Interviewer: The target is S100 calcium binding protein beta: MTDLETSMATIIAVFHKYAEREGDKHKLKKSELKDLINDELPNLLGHVKDQATLDGLMESLDADGDAECDFQEFMTFVTMVTICCHEF

The starting nanobody, numbered sequentially rather than by an antibody scheme, is: QVQLVESGGGLVQAGGSLRLSCAASGATFRGLRWTWFRQAPGKEREFVAAVDSIGGTTTYLPSVKGRFTISRDNAKNTVYLQMSSLKPEDTAVYYCGGLFLLPGGHLELIFYWGQGTQVTVSS

Computed backbone of the complex, before any changes:
Amino acid sequence: MTDLETSMATIIAVFHKYAEREGDKHKLKKSELKDLINDELPNLLGHVKDQATLDGLMESLDADGDAECDFQEFMTFVTMVTICCHEF
Amino acid sequence: QVQLVESGGGLVQAGGSLRLSCAASGATFRGLRWTWFRQAPGKEREFVAAVDSIGGTTTYLPSVKGRFTISRDNAKNTVYLQMSSLKPEDTAVYYCGGLFLLPGGHLELIFYWGQGTQVTVSS
Repeated sequence: MTDLETSMATIIAVFHKYAEREGDKHKLKKSELKDLINDELPNLLGHVKDQATLDGLMESLDADGDAECDFQEFMTFVTMVTICCHEF
Repeated sequence: QVQLVESGGGLVQAGGSLRLSCAASGATFRGLRWTWFRQAPGKEREFVAAVDSIGGTTTYLPSVKGRFTISRDNAKNTVYLQMSSLKPEDTAVYYCGGLFLLPGGHLELIFYWGQGTQVTVSS
């Protein structure tokens, strides 16, 4: 597999690693998203310690109000962060 | 630090229009997503509309789609919510929320809330 294909496979695997912990195995609840950010992105993003930031992030991604983050919403978040890092 | 200040709320007759503004100010930041929420008395805060930095993609609560328009002016660091065909059920405190990345040793992910602006729609 190419570097790009490996990177995409890794992103998918990380999502499922956290989504499969509890509840709907295809969606991230707020605590799972927090753990994912803090454990998988600690050097790129600081630890999310502020509950208001975690709440705001989830509410802004969760347009349909189910309080969970599906894979498409997760990829939107990853894309936003990646583009921002590229521009800095 | 980023500060969000809403304005443009008020009292309006059913069928009327209002334009809310949310101005962001502060240190160097990258706005990822701007979101309008609202909270009516006795109800939980709900998503209304969002606009992303990526391609300007917009998302709307189904009950406001076609009536509300979110837009941004990057030169002014301002996000707008144009509300038309207002109904009494649109009565709420409207909050601006912004997801930002701030520079530092690492990029810091922060969500800031505005103070809210009251919208009252009379029948």

Designer: Every structure and outcome here reflects a computed view of the interface, not a laboratory measurement.

Interviewer: The first design changes the binder's phenylalanine 111 to glutamate, in CDR3. What happens?

Designer: The starting binder has no reliable placement on the target, so Phe111 has no contacts to describe. The change is predicted to be harmful. The placement stays uncertain, leaving the loss unexplained.

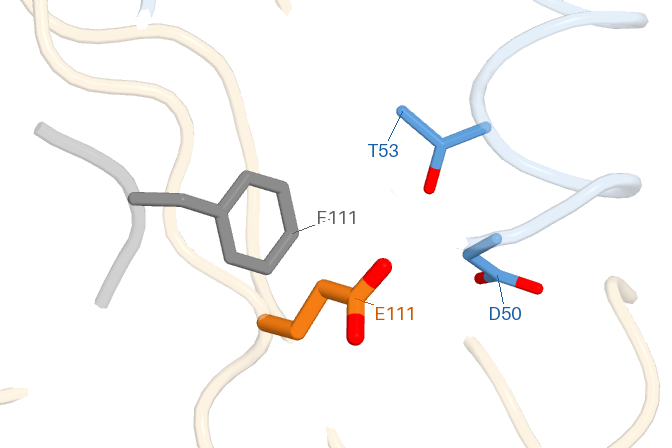
Phenylalanine 111 to glutamate near target Asp50 and Thr53, with the old binder overlaid on the new pose, the old side chain gray, the new one orange and target residues blue. These views use one predicted model apiece and draw its polar contacts as dashes; the text follows the consensus of the predictions, so the two can differ.

Interviewer: What about arginine 30 to serine, leucine 32 to valine and arginine 33 to histidine in CDR1, with threonine 59 to glutamine in CDR2?

Designer: The old residues again have no assignable partners. Predicted binding is about the same, so the start remains the parent sequence. Binder His33 rests on target Ser60 and Met80, Val32 grazes that methionine, and Gln59 meets target Ala63, with no evident net benefit.

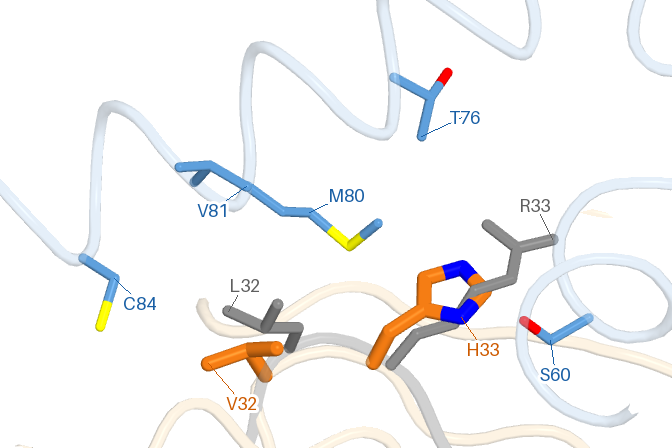
Arginine 33 to histidine and leucine 32 to valine, near target Ser60, Met80 and Cys84.

Interviewer: And arginine 30 to isoleucine, isoleucine 54 to leucine and leucine 107 to asparagine, one in each CDR?

Designer: None has a defined contact beforehand. Predicted binding is stronger, and this becomes the parent sequence. Binder Ile30 lies against target Cys84 and Phe88, and binder Leu54 against target Ile83, Cys84 and Glu87. Binder Asn107 hydrogen-bonds to the backbone of target Leu44, while its own backbone bonds to that of target Gly46. Covering a hydrophobic patch and anchoring CDR3 may both help, but the credit can't be divided.

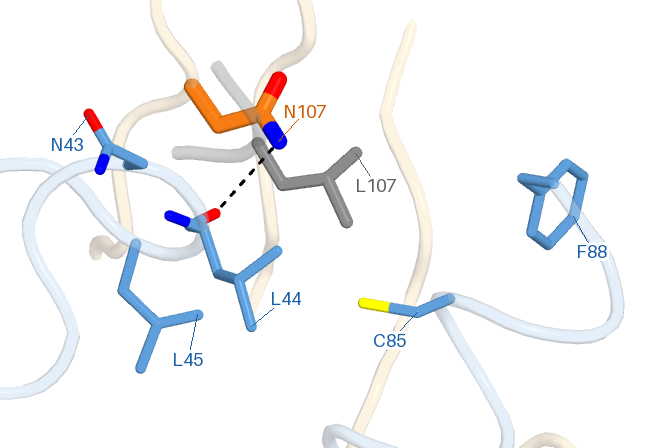
Leucine 107 to asparagine, beside target Asn43, Leu44 and Leu45.

Interviewer: Next come threonine 35 to leucine in CDR1 and, in CDR3, leucine 101 to isoleucine, isoleucine 110 to leucine and phenylalanine 111 to leucine.

Designer: In the parent sequence, Thr35 touches target Ser60, Leu101 touches target Leu45, and Ile110 brushes target Thr53. Binder Phe111 covers target Thr53 and Gly56, with a backbone hydrogen bond to the threonine. The set is predicted to be very harmful, and the binder loses its defined placement. Every replacement is hydrophobic, which suggests that hydrophobicity without the matching shape is insufficient.

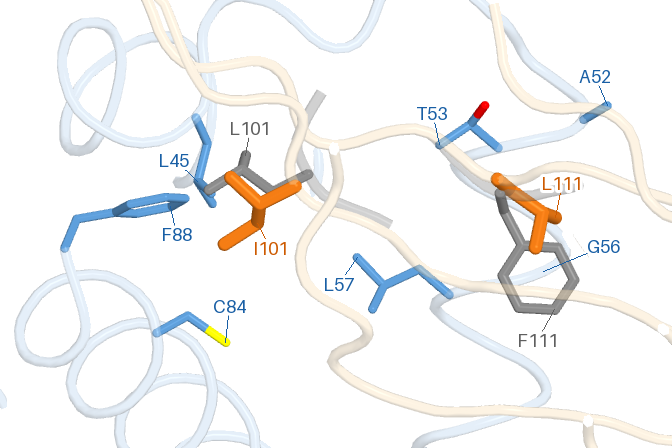
Phenylalanine 111 to leucine and leucine 101 to isoleucine, with target Leu45, Thr53 and Gly56.

Interviewer: How do isoleucine 30 to valine, leucine 101 to glycine and phenylalanine 111 to aspartate fare?

Designer: The old side chains cover target Cys84 and Phe88, Leu45, and Thr53 and Gly56, respectively. Predicted binding is much weaker, with no dependable pose. Removing nonpolar surface from three separate contact sites is a likely cause.

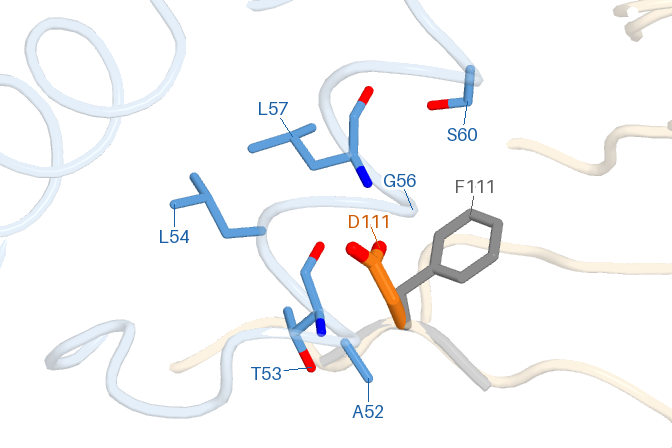
Phenylalanine 111 to aspartate, overlaid on the earlier design's pose near target Thr53, Gly56 and Leu57.

Interviewer: What does leucine 99 to isoleucine do alone?

Designer: Leu99, in CDR3, sits against target Leu57. This change is predicted to be harmful, and no new contacts can be trusted. Isoleucine branches closer to the backbone, which may fit poorly in this version of the loop.

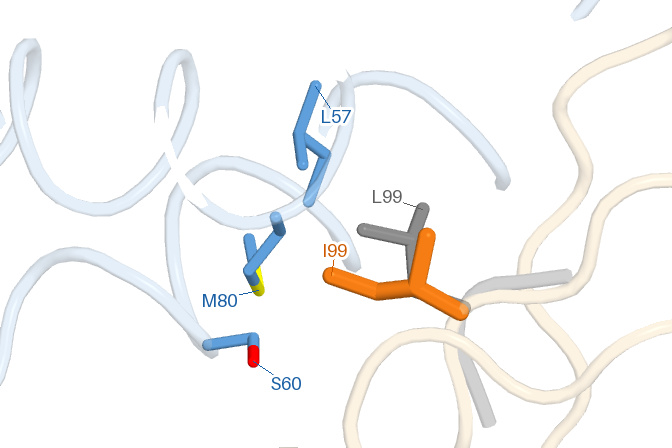
Leucine 99 to isoleucine, facing target Leu57, Ser60 and Met80.

Interviewer: And leucine 101 to tyrosine?

Designer: Binder Leu101 makes a nonpolar contact with target Leu45. With tyrosine, predicted binding is weaker and the arrangement becomes uncertain. A larger, rigid ring with a polar tip may suit that spot less well than an aliphatic chain.

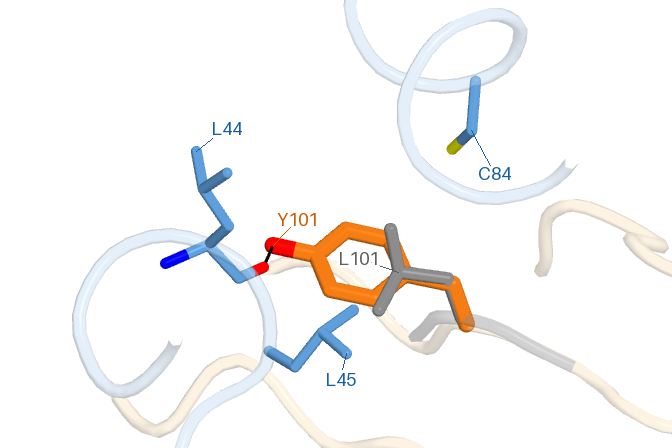
Leucine 101 to tyrosine, near target Leu44, Leu45 and Cys84.

Interviewer: What about leucine 99 to valine?

Designer: Binder Leu99, as before, contacts target Leu57. Predicted binding weakens, and the binder has no settled position. Valine shares isoleucine's early branch and is shorter, so both loop fit and reach could suffer.

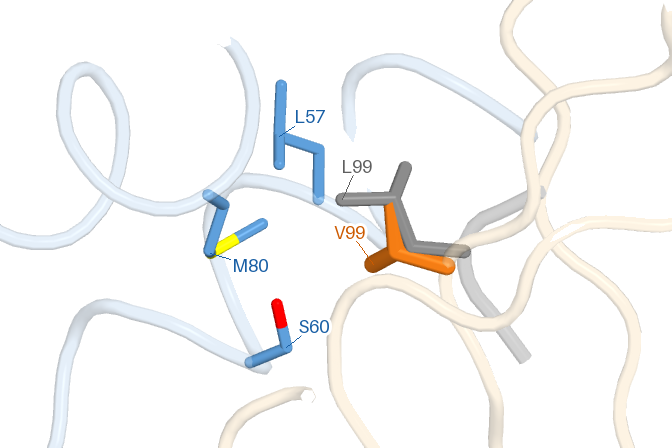
Leucine 99 to valine, facing target Leu57, Ser60 and Met80.

Interviewer: In CDR2, what follows from changing leucine 54 to serine?

Designer: Leu54 lies across target Ile83, Cys84 and Glu87. Serine is predicted to be very harmful, and no reliable complex emerges. A small polar side chain probably cannot cover the mostly nonpolar end of that target helix.

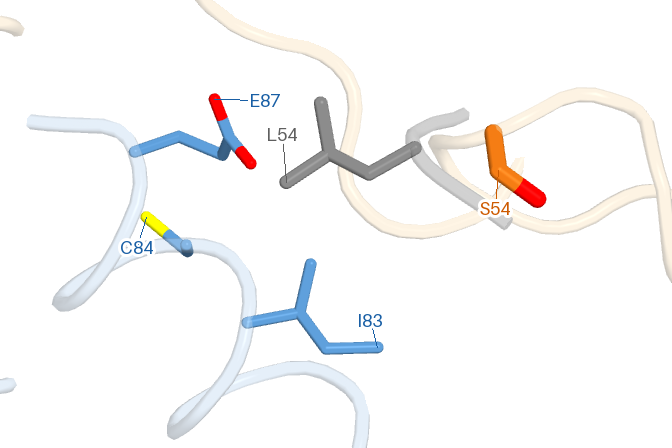
Leucine 54 to serine, overlaid on the earlier design's pose beside target Ile83, Cys84 and Glu87.

Interviewer: How does asparagine 107 to valine turn out, in CDR3?

Designer: Binder Asn107 hydrogen-bonds through its side chain to the backbone of target Leu44, and through its main chain to that of target Gly46. Predicted binding is weaker with valine, and the placement becomes unclear. Valine's side chain cannot form a hydrogen bond, so CDR3 probably loses an anchor on this target loop.

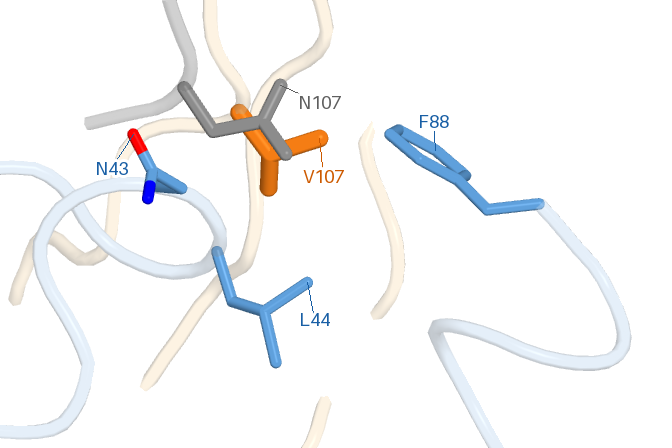
Asparagine 107 to valine, near target Asn43, Leu44 and Phe88.

Interviewer: In CDR1, what follows from changing glycine 31 to isoleucine?

Designer: Gly31 has no consistent contact with the target. Predicted binding is much stronger, and Ile31 joins the parent sequence. It has no consistent contact either, although binder Phe111 now also reaches target Ser60. Direct contacts don't explain so large a gain. Replacing flexible glycine may steady CDR1 in a useful shape.

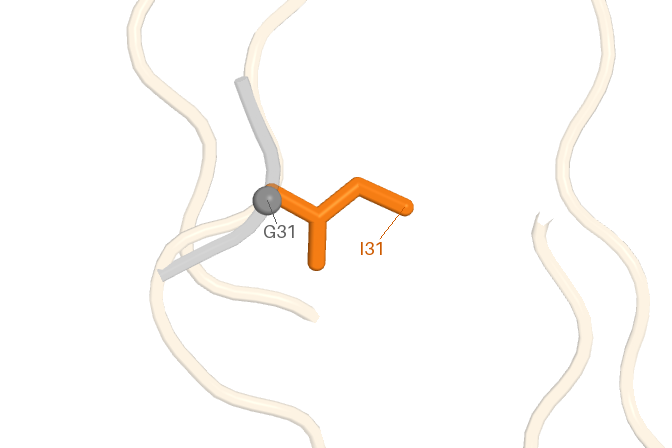
Glycine 31 to isoleucine, with no target residue near enough to be drawn.

Interviewer: The next design combines arginine 33 to glutamate in CDR1 with leucine 109 to isoleucine and phenylalanine 111 to histidine in CDR3. What happens?

Designer: Binder Arg33 hydrogen-bonds to the backbone of target Ser60 and leans on that serine and Met80. Binder Leu109 rests against target Leu45, their backbones joined by a hydrogen bond, while Phe111 spans target Thr53, Gly56 and Ser60. Together the changes are predicted to be very harmful, leaving no trustworthy pose. Glutamate cannot donate arginine's hydrogen bond and may be repelled by this acidic target, though either CDR3 change could also disturb the fit.

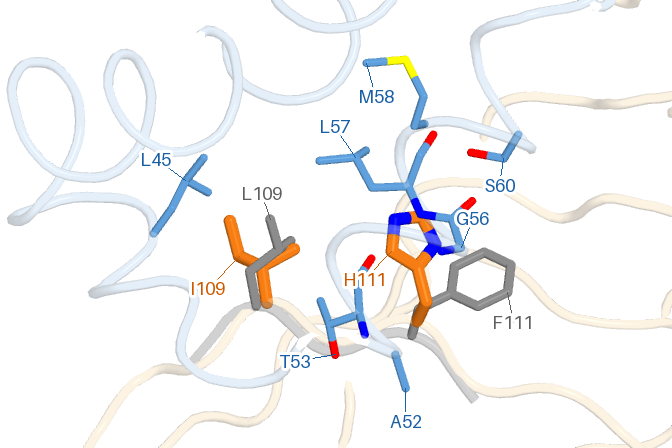
Leucine 109 to isoleucine and phenylalanine 111 to histidine, overlaid on the earlier design's pose near target Leu45, Thr53, Gly56 and Ser60.

Interviewer: What about threonine 57 to glutamate in CDR2, with leucine 99 to glycine, asparagine 107 to leucine and phenylalanine 111 to tyrosine?

Designer: Binder Thr57 has no regular partner. Leu99 meets target Leu57, Asn107 bonds to the backbone of target Leu44, and Phe111 lies along the target helix at Thr53, Gly56 and Ser60. Predicted binding is far weaker, and no contacts can be assigned. Losing both a nonpolar contact and a side-chain hydrogen bond could account for it, so this says little about tyrosine by itself.

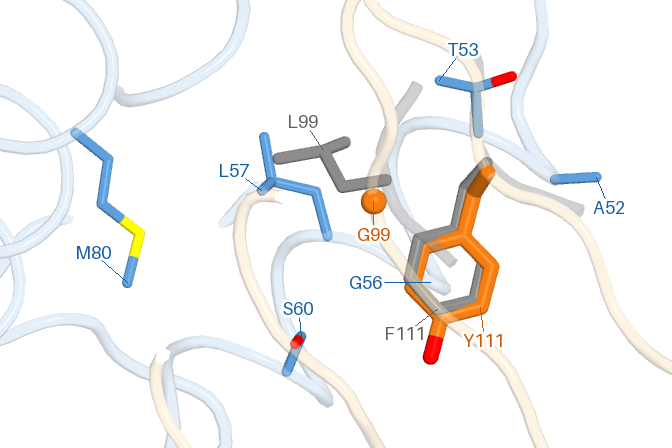
Phenylalanine 111 to tyrosine and leucine 99 to glycine, with target Thr53, Gly56, Leu57 and Ser60.

Interviewer: And arginine 33 to tyrosine on its own?

Designer: Binder Arg33 touches target Ser60 and Met80 and bonds to the serine's backbone. Tyrosine is predicted to be very harmful, and the complex is no longer well defined. A stiff ring probably cannot copy the way arginine's long, flexible chain lies against the methionine while reaching the backbone. The lost positive charge may matter too.

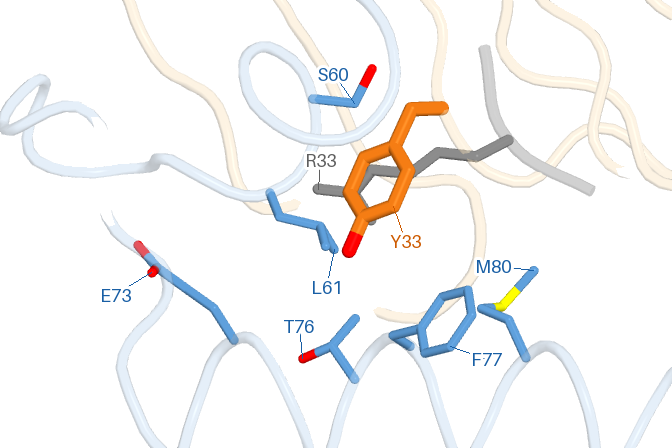
Arginine 33 to tyrosine, near target Ser60, Leu61, Phe77 and Met80.

Interviewer: What does phenylalanine 100 to valine do in CDR3?

Designer: Phe100 makes no lasting contact with the target. The change is predicted to be harmless, with no clear gain, so the parent sequence stays as it is. Val100 also lacks a partner, and binder Arg33 no longer rests against target Ser60. The position probably tolerates a smaller side chain because it lies outside the contact surface.

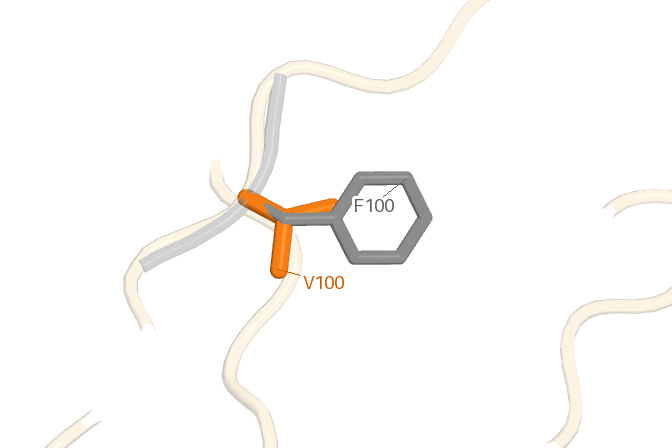
Phenylalanine 100 to valine, with no target residue close enough to appear.

Interviewer: How do aspartate 52 to isoleucine and glycine 55 to isoleucine, both in CDR2, fare with phenylalanine 111 to tryptophan?

Designer: Binder Asp52 sits against target Met80, Gly55 skims target Ile83, and Phe111 covers target Thr53, Gly56 and Ser60. Predicted binding becomes much weaker, and the binder finds no settled placement. All three replacements add bulk where the proteins already meet, so crowding is plausible, though no single change can be blamed.

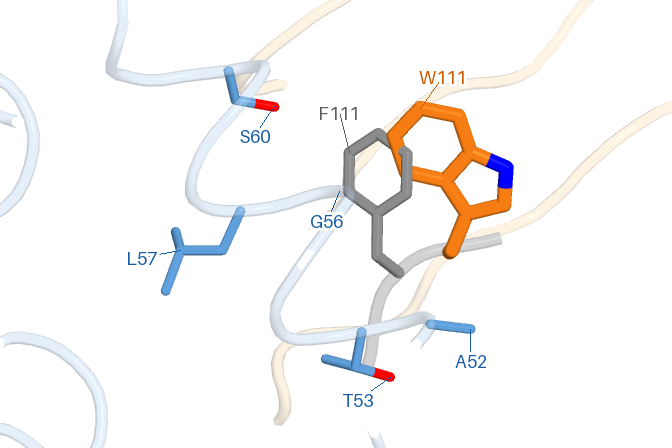
Phenylalanine 111 to tryptophan, beside target Thr53, Gly56 and Ser60.

Interviewer: Within CDR3, what about leucine 99 to isoleucine, phenylalanine 100 to valine, histidine 106 to glycine and isoleucine 110 to lysine?

Designer: Leu99 contacts target Leu57 and Ile110 just brushes target Thr53, while Phe100 and His106 have no regular partners. The combination is predicted to be helpful, and all four changes enter the parent sequence. Binder Lys110 forms a salt bridge with target Asp50, and Ile99 reaches target Ser60 and Met80 as well as Leu57. Elsewhere, binder Thr35 gains a hydrogen bond to target Ser60, and Asn107 settles against target Leu44. Binder Arg33 and Phe47 stop resting on target Ser60, and Trp113 leaves target Gly56.

The new charge pair is an attractive explanation, but no design isolates it. Isoleucine 99 alone is predicted to be harmful in an earlier parent sequence, so its effect may depend on the surrounding residues, or the other changes may outweigh it.

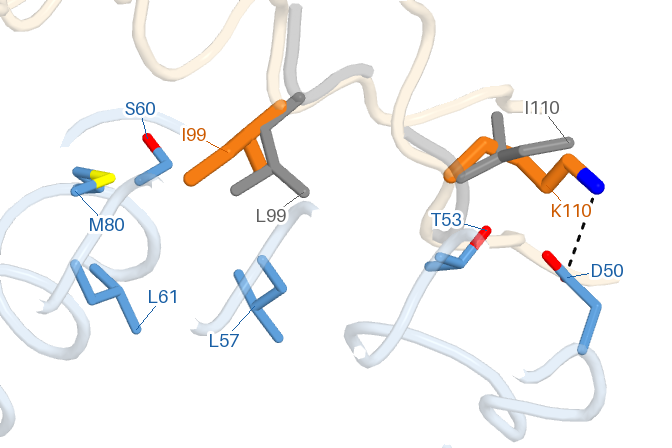
Leucine 99 to isoleucine and isoleucine 110 to lysine, with target Asp50, Leu57, Ser60 and Met80.

Interviewer: Next are arginine 33 to isoleucine, aspartate 52 to asparagine and asparagine 107 to leucine. What is the result?

Designer: Binder Arg33 and Asp52 both touch target Met80, and the arginine bonds to the backbone of target Ser60. Binder Asn107 lies against target Leu44 and Leu45, bonding to the backbone of the former. Predicted binding is much weaker, with no reliable arrangement. Neither isoleucine nor leucine can make those side-chain hydrogen bonds, which likely costs the binder two anchors at once.

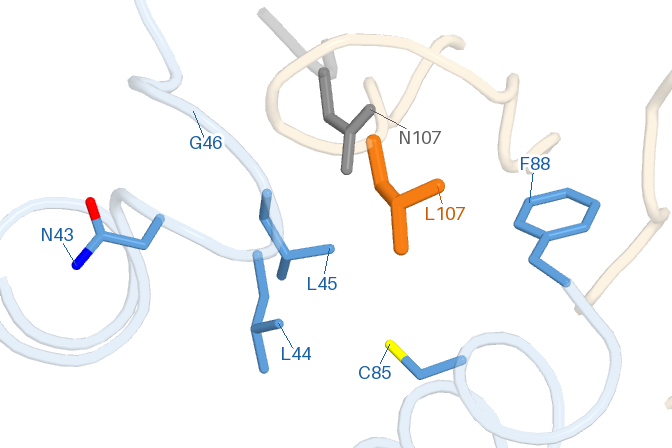
Asparagine 107 to leucine, near target Leu44, Leu45 and Gly46.

Interviewer: And glycine 55 to arginine in CDR2, with leucine 101 to glutamine and glutamate 108 to tyrosine in CDR3?

Designer: Gly55 grazes target Ile83, Leu101 rests on target Leu45, and Glu108 only skims that leucine. This set is predicted to be very harmful. Binder Arg55 still just grazes target Ile83, Gln101 meets target Glu87, and Tyr108 lightly touches target His47 and Cys84. Binder Arg33 gains a hydrogen bond to target Ser60, but Ile30 loses target Cys84 and Phe88, and Asn107 loses its bond to target Leu44. The binder seems to shift, perhaps partly because polar glutamine is a poor partner for target Leu45.

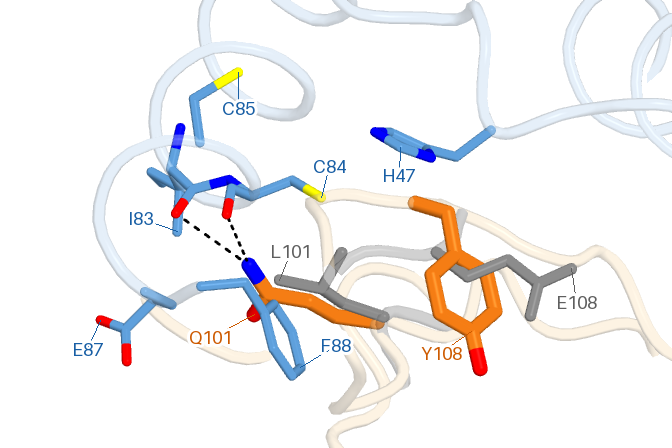
Leucine 101 to glutamine and glutamate 108 to tyrosine, with the old binder overlaid on the new pose near target His47, Cys84 and Glu87.

Interviewer: Which design comes out best overall?

Designer: It is the one carrying Ile30, Ile31, Leu54, Ile99, Val100, Gly106, Asn107 and Lys110. Its predicted binding is far stronger than that of the start, and its modelled interface is well defined. Its sequence is: QVQLVESGGGLVQAGGSLRLSCAASGATFIILRWTWFRQAPGKEREFVAAVDSLGGTTTYLPSVKGRFTISRDNAKNTVYLQMSSLKPEDTAVYYCGGIVLLPGGGNELKFYWGQGTQVTVSS

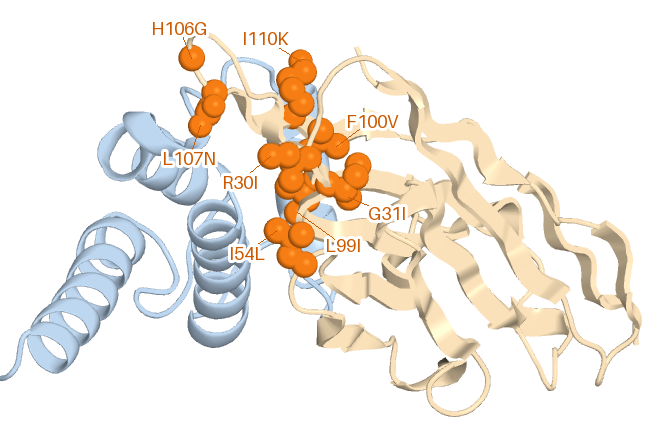
The whole final complex, with the target pale blue, the binder pale orange and the side chains that differ from the start as orange spheres.

Interviewer: What does this target want from a binder?

Designer: The predictions favor well-fitted nonpolar side chains on three parts of the target. Binder Ile30, Leu32 and Leu54 cover the patch formed by target Met80, Ile83, Cys84 and Phe88. Binder Leu101 and Leu109 meet target Leu45. Binder Ile99 and Phe111 lie along the target helix from Thr53 to Ser60.

They also favor polar anchors around those contacts. Binder Asn107 and Arg33 hydrogen-bond to the target backbone at Leu44 and Ser60, respectively, and binder Thr35 bonds to that serine too. Positive side chains suit the target's acidic residues, with binder Lys110 pairing with target Asp50 and framework Arg45 with target Glu59. Away from the contacts, isoleucine is strongly preferred to glycine at binder position 31, while position 100 accepts phenylalanine or valine.

The predictions argue against a small polar residue at binder position 54, tyrosine at 33 or 101, valine at 99 and a nonpolar residue at 107. Isoleucine at 99 fares well only alongside other changes. Every design that replaces Phe111 has weaker predicted binding, though most carry other changes too, so keeping that ring is the cautious choice.